The starting design is a 70-residue helical minibinder lying across the β-sheet of the bacterial small ribosomal subunit protein bS6.

Target sequence: MKTQVYESAVLINAALEDDQIGNLTNRIKETITSYGGEIVEIEDWGRKRLAYVIKKSKIGYYIIFQYNSSPDLLLKLERFFQLDDNVLRYLTIKLSKDALEQMKQNKLQAAALQEEEKRATEPAVEKTKESAEPNEENNSNNSEPENIQ

Starting binder: GELMTKEEALKIVEKLEKELPEAEKYDAAELLKKYGSPFGIPFKEFPYYSDEEAREALKKLIKILRKELQ

Co-folded model of the target and the binder:
């Protein structure tokens, strides 16, 4: 297995406008893909107050990049971070495959739940009261007449 | 309240430096949360990091913070 999964937490100068942050984000993505990496996910954590001033900034913008790549990419990516004046901090760590699998499962589960709620189309009366007394198997919808709306 | 002084931040780093060599694998993810949170670093909670990855992250964090605080 030649590739590994990494997570780079990148702190960007929050004085940048949103489109400038987007441009930097795209350059990071292009750096990853141009050296053969594959983006797994990007988490935008937004502007965060810093615990202390870093290079005259009191606020930073955190974006988390998760990507598959070879170790050679890391040298080039971190060089990019070092050279960009708007990257205030970066931290790259290898993720375990179990962690990534757990994250994917959690997201699939959450998405499935949201999709089901949307498709429910509001049969709430049916779901809520029909489980009240399954013995009658909802033959009469048991208390259908009390459709308490 | 909102900002700590460099001296306060360095004390937190010193505590991390003392605790990290003694951390067992069960403590490393807790250390990530404990020492990442004061600096606003978005570490994910267990199970996203193995003990080895959590320890590696903490070593890198120490270097980053000491460079920032110089």
């Amino acid at each position: 297995m030649k590739t590994q999964v990494y997570e780079s937490a990148v702190l960007i100068n929050a004085a940048l406008e949103d489109d400038q942050i987007g441009n930097l984000t795209n350059r990071i993505k292009e750096t990853i893909t141009s050296y053969g990496g594959e983006i797994v996910e990007i988490e935008d954590w937004g502007r965060k107050r810093l615990a202390y001033v870093i290079k005259k900034s009191k606020i930073g913008y955190y974006i988390i990049f998760q990507y598959n790549s070879s170790p050679d990419l890391l040298l080039k990516l971190e060089r990019f971070f070092q050279l960009d004046d708007n990257v205030l901090r970066y931290l790259t760590i290898k993720l375990s495959k179990d962690a990534l699998e757990q994250m994917k499962q959690n997201k699939l589960q959450a998405a499935a739940l949201q999709e089901e709620e949307k498709r429910a189309t509001e049969p709430a009366v049916e779901k809520t009261k029909e489980s009240a007394e399954p013995n009658e198997e909802n033959n009469s919808n048991n208390s259908e007449p009390e459709n308490i709306q | 309240g909102e900002l700590m002084t460099k001296e306060e931040a360095l004390k937190i780093v010193e505590k991390l430096e003392k605790e990290l060599p003694e951390a067992e694998k069960y403590d490393a993810a807790e250390l990530l949360k404990k020492y990442g949170s004061p600096f606003g670093i978005p570490f994910k909670e267990f199970p996203y990091y193995s003990d080895e990855e959590a320890r590696e992250a903490l070593k890198k964090l120490i270097k980053i913070l000491r460079k920032e605080l110089q």

The binder's third helix runs along the target strand carrying R89, L91 and I93. The loop before that helix reaches over the sheet to the target helix around A99, while the binder's M4, F39, E68 and L69 gather around target loop residue Y52. All structures and binding outcomes here are computational estimates, and none has been measured. Each trial modifies the best design so far, called the template.

## Trial 1: I64W

Binder I64, in helix 3, rests against target R89 and L91. Should I64W be adopted, the target is predicted to be held more weakly. The variant cannot be placed reliably, but an indole may be too bulky between helix and sheet.

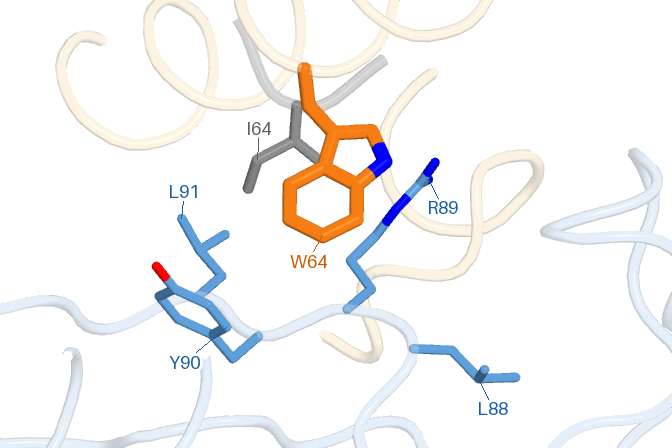
I64W near target R89 and L91, with the old side chain gray, the new one orange and target residues blue. These views use one predicted model apiece and draw its polar contacts as dashes; the text counts only contacts that most of the models share.

## Trial 2: E53I + K60L + I64T

Binder E53 touches target K94, K60 meets target L91 and hydrogen-bonds to the T92 backbone, and I64 covers target R89 and L91. With all three replaced, predicted binding worsens. No dependable complex emerges. Losing the lysine's hydrogen bond or putting polar threonine against leucine could be responsible.

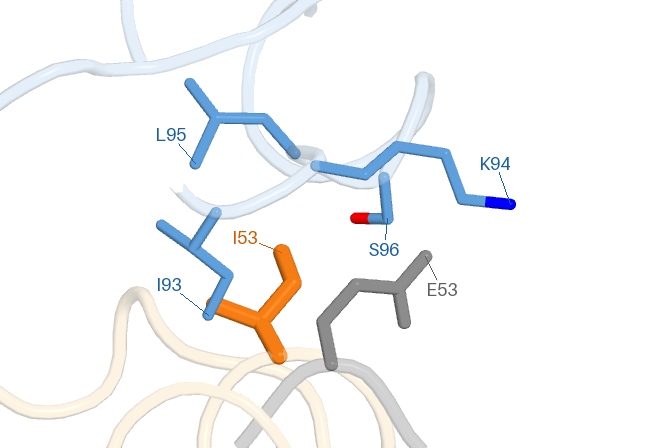
E53I, overlaid on the template's pose, near target I93 through S96.

## Trial 3: L3M + L32A + E45Y

Binder L3 contacts target A51, Y52 and K58, whereas L32 and E45 have no consistent target partner. This variant is modelled as a better binder than the template, and replaces it.

M3 lies against target L50, Y52, V53 and K58, and A32 stays off the interface. Y45 reaches target A99 and M103. Binder Y48 trades target M103 for S96, D98 and Q102, and Y49 loses its hydrogen bond to target E7. Broader aromatic coverage of the target helix is a plausible reason, though no change is tested alone.

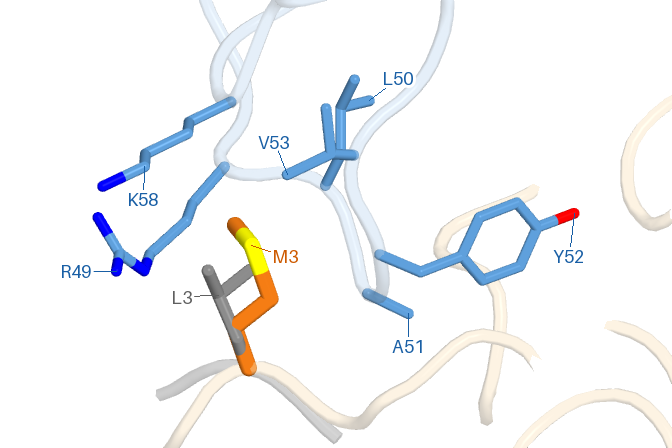
L3M beside target L50, A51, Y52, V53 and K58.

## Trial 4: E53Q + I64M + E68D

In this template, binder E53 touches target S96 and I64 meets target R89 and L91. Binder E68 hydrogen-bonds to target Y52 and forms a salt bridge with R89. The computed effect of the changes is detrimental. The new contacts are uncertain, but the shorter aspartate may struggle to reach both of E68's partners.

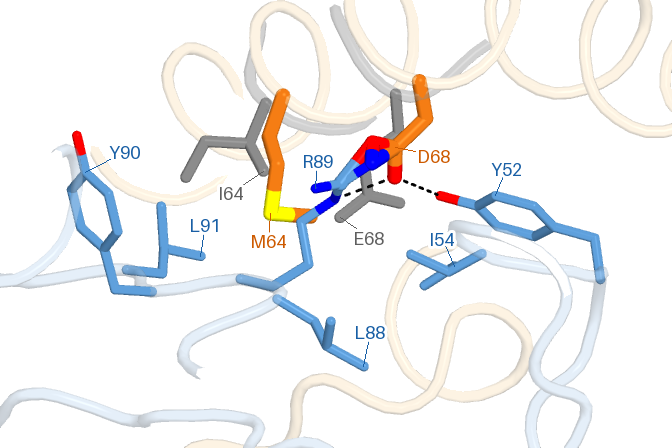
E68D and I64M near target Y52, R89 and L91.

## Trial 5: G40Q + P42L + F43Y + E68Y

Binder G40 grazes target Y62, P42 nestles among target W45, Y62 and I64, and F43 touches target L91. E68 links target Y52 and R89. The variant's predicted affinity drops sharply, and its placement is unresolved. Tyrosine cannot keep the salt bridge, and replacing glycine and proline may also reshape the loop.

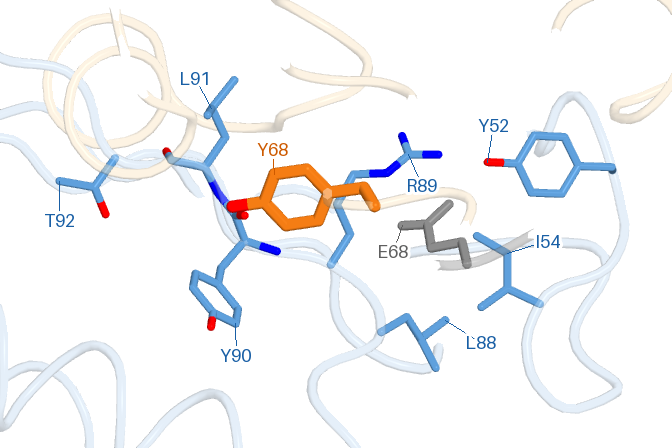
E68Y, overlaid on the template's pose, near target Y52, I54 and R89.

## Trial 6: M3Y + F43W + Y45Q + Y48L

Binder M3 lies along the target's Y52 loop, F43 meets target L91, and Y45 and Y48 cover the target helix around A99. If these changes are adopted, the grip on the target is expected to weaken.

Y3 touches only target A51 and K58, and W43 finds no lasting partner. Q45 turns toward target E43 and W45, binder K44 loses its salt bridge to that E43, and L48 reaches just target M103. New contacts elsewhere, including a backbone hydrogen bond from binder P38 to target A51, apparently fail to make up for these losses.

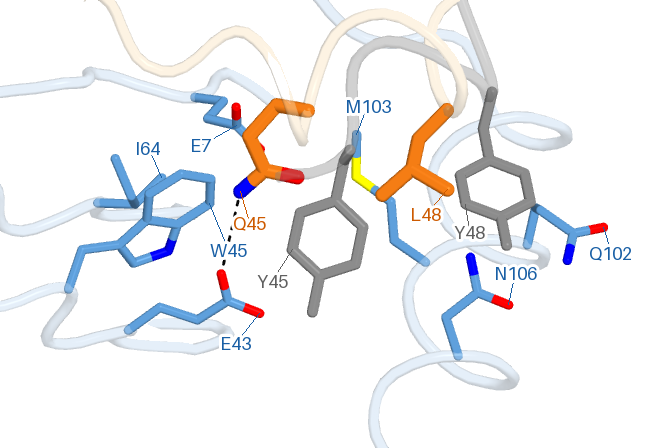
Y45Q and Y48L near target E43, W45 and M103, with the old binder overlaid on the new pose.

## Trial 7: M3E + F43P + Y48N + L61F

Binder M3 contacts the target's Y52 loop and Y48 the start of the target helix. F43 leans on target L91, which binder L61 only brushes. After these changes, modelled binding worsens. There is no trustworthy geometry to explain it, although trading methionine and tyrosine for more polar side chains probably sacrifices hydrophobic contact.

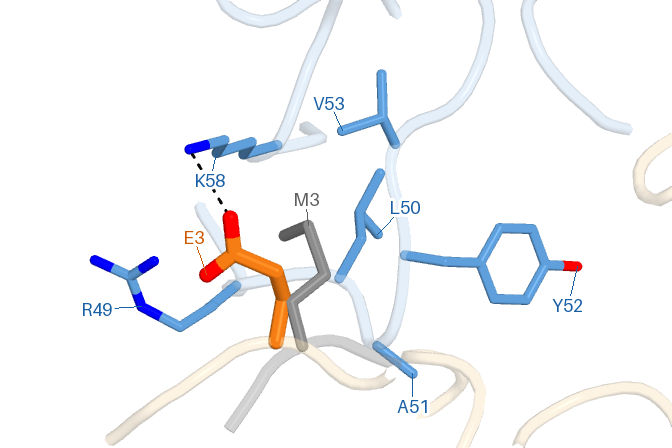
M3E beside target R49 through V53 and K58.

## Trial 8: E68D

This change shortens binder E68, the partner of target Y52 and R89, by one methylene. The variant is predicted to be a much worse binder than the template, with no reliable docking arrangement. Because the charge is unchanged, the likely issue is reach: the carboxylate seems to need glutamate's length to serve both partners.

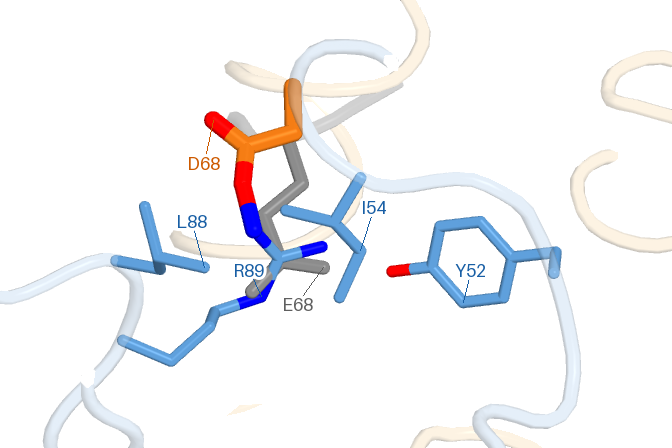
E68D near target Y52, I54, L88 and R89.

## Trial 9: K6T + F39L + P42L + A57G

Binder K6 skims target V53, while F39 rests on target Y52 and hydrogen-bonds through its backbone to R89. P42 sits against target W45, Y62 and I64, and A57 against target I93. The effect on computed binding is strongly detrimental. The contacts cannot be read, but a lost aromatic ring, a looser loop and a helix-weakening glycine are all possible causes.

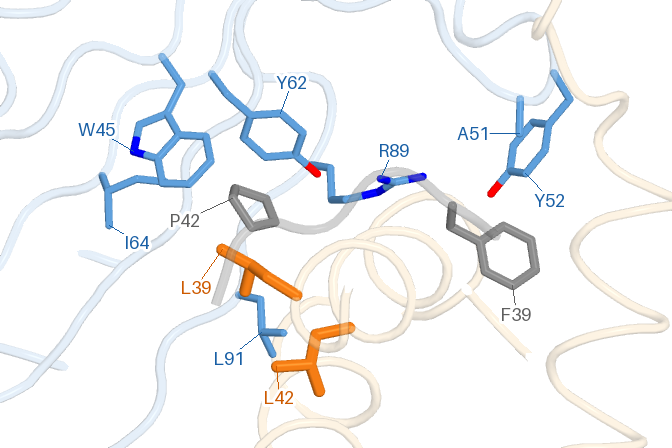
P42L and F39L, overlaid on the template's pose, near target W45, Y52, Y62 and R89.

## Trial 10: E68L

Leucine replaces the binder glutamate that bonds to target Y52 and R89. Predicted affinity falls steeply, and no clear binding mode appears. Leucine can form neither the hydrogen bond nor the salt bridge, which suggests that nonpolar bulk is no substitute for them here.

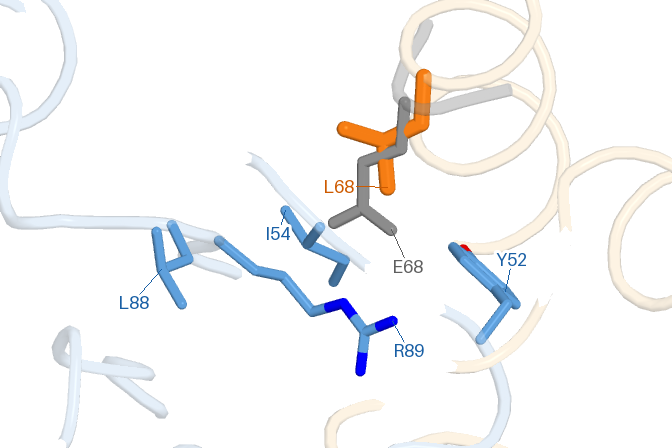
E68L, overlaid on the template's pose, near target Y52 and R89.

## Trial 11: M3I + Y49F + K67E + E68D

Binder M3 and E68 both contact target Y52, E68 also pairs with target R89, and K67 has no regular target contact. Y49 lies against target I93, L95, S96 and A99 and hydrogen-bonds to the K94 backbone. Should this set be adopted, the target is expected to be held far more weakly. The complex is poorly defined. E68D causes a large predicted loss alone, so the result says little about its companions.

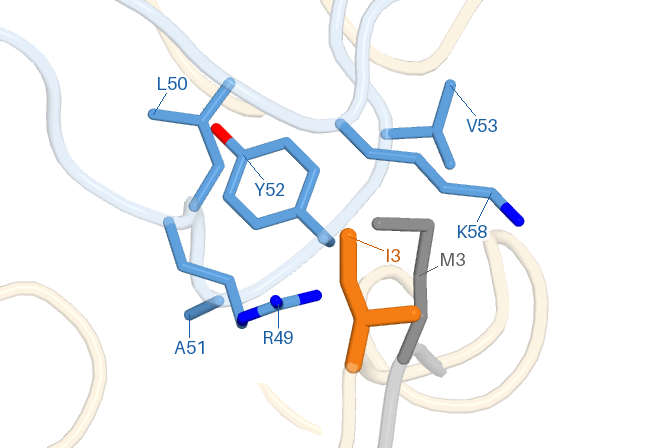
M3I beside target L50, Y52, V53 and K58.

## Trial 12: G36A + Y49F + A57V + I64M

Binder G36 is off the interface, Y49 and A57 both touch target I93, and I64 meets target R89 and L91. With these changes, predicted binding improves greatly, and all four enter the template.

F49 keeps target I93, L95 and A99 without the hydrogen bond to K94. V57 and M64 retain their predecessors' partners, and A36 makes no stable target contact. Binder Y45 gains target E7 and Q66, while F43 leaves target L91. Valine and flexible methionine may fit the hydrophobic strand more snugly, and alanine may steady helix 2, but the credit cannot be divided.

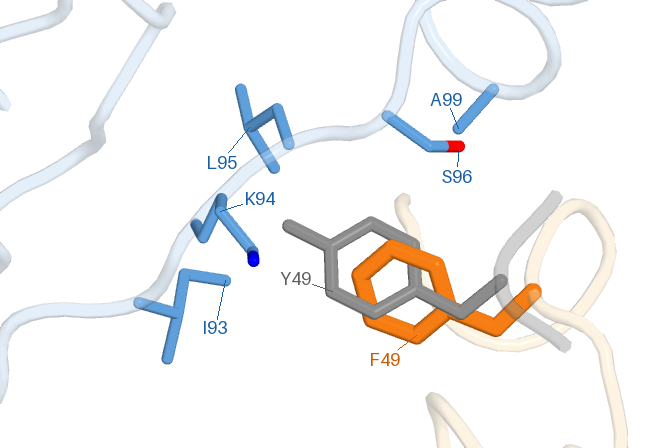
Y49F near target I93, K94, L95, S96 and A99.

## Trial 13: F39L + Y45Q + F49Y + L69G

Binder F39 and L69 both press against target Y52. Y45 hydrogen-bonds to target E7 and Q66 and touches L95 and M103, while F49 covers target I93, L95 and A99. The variant is computed to bind far worse than the template. Its position is uncertain, though smaller side chains around target Y52 and the loss of binder Y45's ring could weaken separate parts of the interface at once.

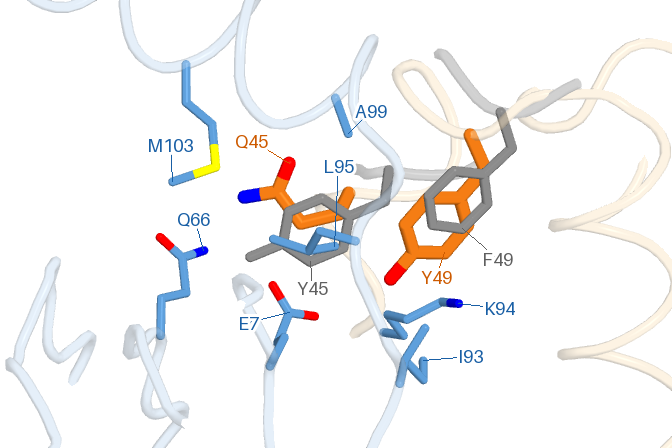
Y45Q and F49Y near target E7, Q66, I93, L95 and M103.

## Trial 14: G1A + I41V + K60A + E68Y

Binder G1 hardly reaches target R49, I41 touches target R89, and K60 engages target L91 and the T92 backbone. E68 bridges target Y52 and R89 and now also meets I54. The modelled effect is severely detrimental, leaving no credible placement. That fits the other replacements of E68, although losing K60's hydrogen bond may contribute.

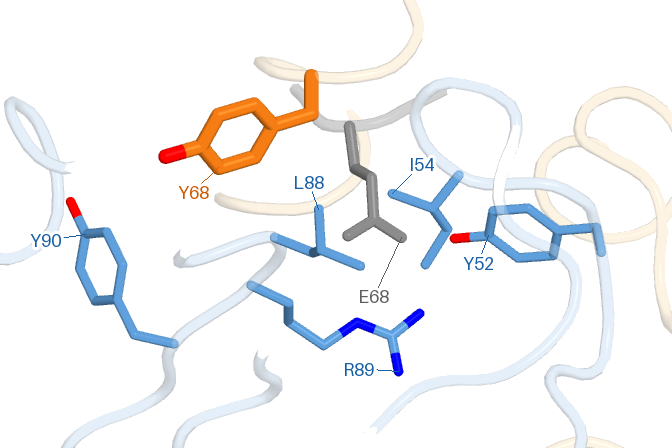
E68Y, overlaid on the template's pose, beside target Y52, I54 and L88 through Y90.

## Trial 15: M64W

Binder M64 lies over target R89 and L91. With tryptophan there, expected affinity decreases greatly, and the contacts are unresolved. As in trial 1, the site seems to lack room for a large, rigid ring.

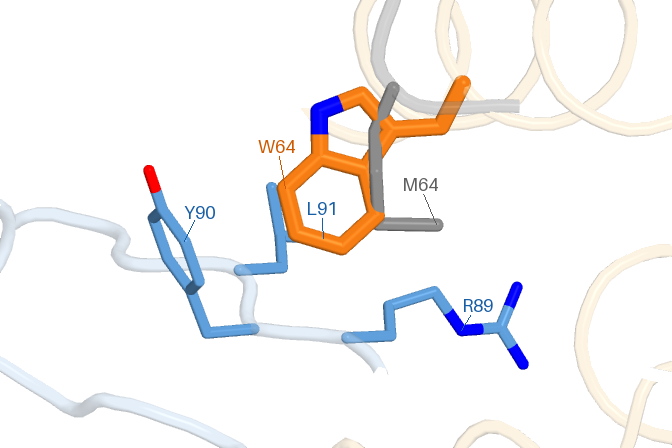
M64W near target R89, Y90 and L91.

## Trial 16: E53Q

Binder E53 hydrogen-bonds to target S96 in this template. With E53Q adopted, the target is predicted to be held more tightly, so the change is kept.

Q53 only brushes target S96. Binder F43 regains target L91, and Y45 shifts from target E7, Q66 and L95 toward A99 and Q102. The local contacts do not explain the gain, though removing a negative charge at the interface may help. E53Q and I64M both appear in trial 4, where E68D probably masks any benefit.

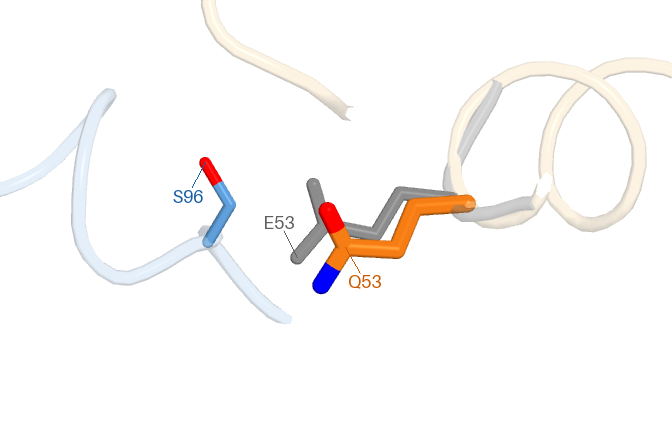
E53Q beside target S96.

## The resulting design and what the target wants

The best design is the trial 16 variant, which carries L3M + L32A + G36A + E45Y + Y49F + E53Q + A57V + I64M. Its interface is confidently modelled, and it is predicted to bind far better than the start.

Final binder: GEMMTKEEALKIVEKLEKELPEAEKYDAAELAKKYASPFGIPFKYFPYFSDEQAREVLKKLIKMLRKELQ

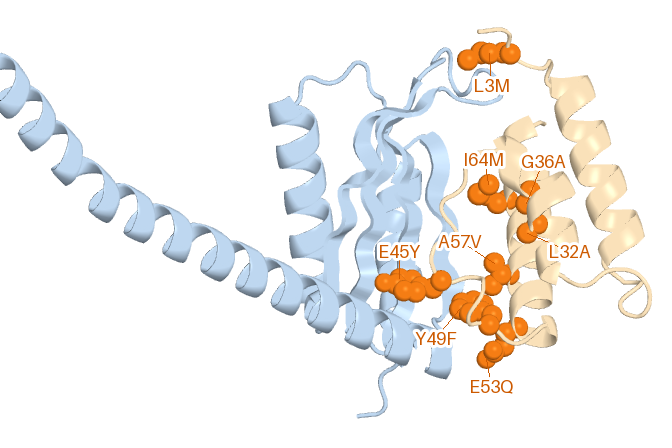
The final complex, with the target pale blue, the binder pale orange and side chains that differ from the start as orange spheres.

The predictions most clearly favor glutamate at binder position 68, linking target Y52 and R89. Aspartate and leucine each do badly alone, as does tyrosine in combinations. The favored designs also surround target Y52 with nonpolar binder residues (M3, M4, A9, F39 and L69) and keep M4's backbone hydrogen bond to target A51.

Along the target's R89, L91 and I93, they favor moderately sized hydrophobic side chains such as binder V57, L61 and M64, with K60 bonding to the target backbone. Tryptophan at binder position 64 is disfavored, and glutamine is preferred to glutamate at 53.

In the binder's long loop, the evidence comes only from combined changes. It favors keeping P42 against target W45 and Y62, K44 paired with target E43, and F43 on target L91. Aromatic rings at binder positions 45, 48 and 49 cover the target from I93 to M103, and every variant that puts a smaller, nonaromatic side chain at 45 or 48 is predicted to bind more weakly.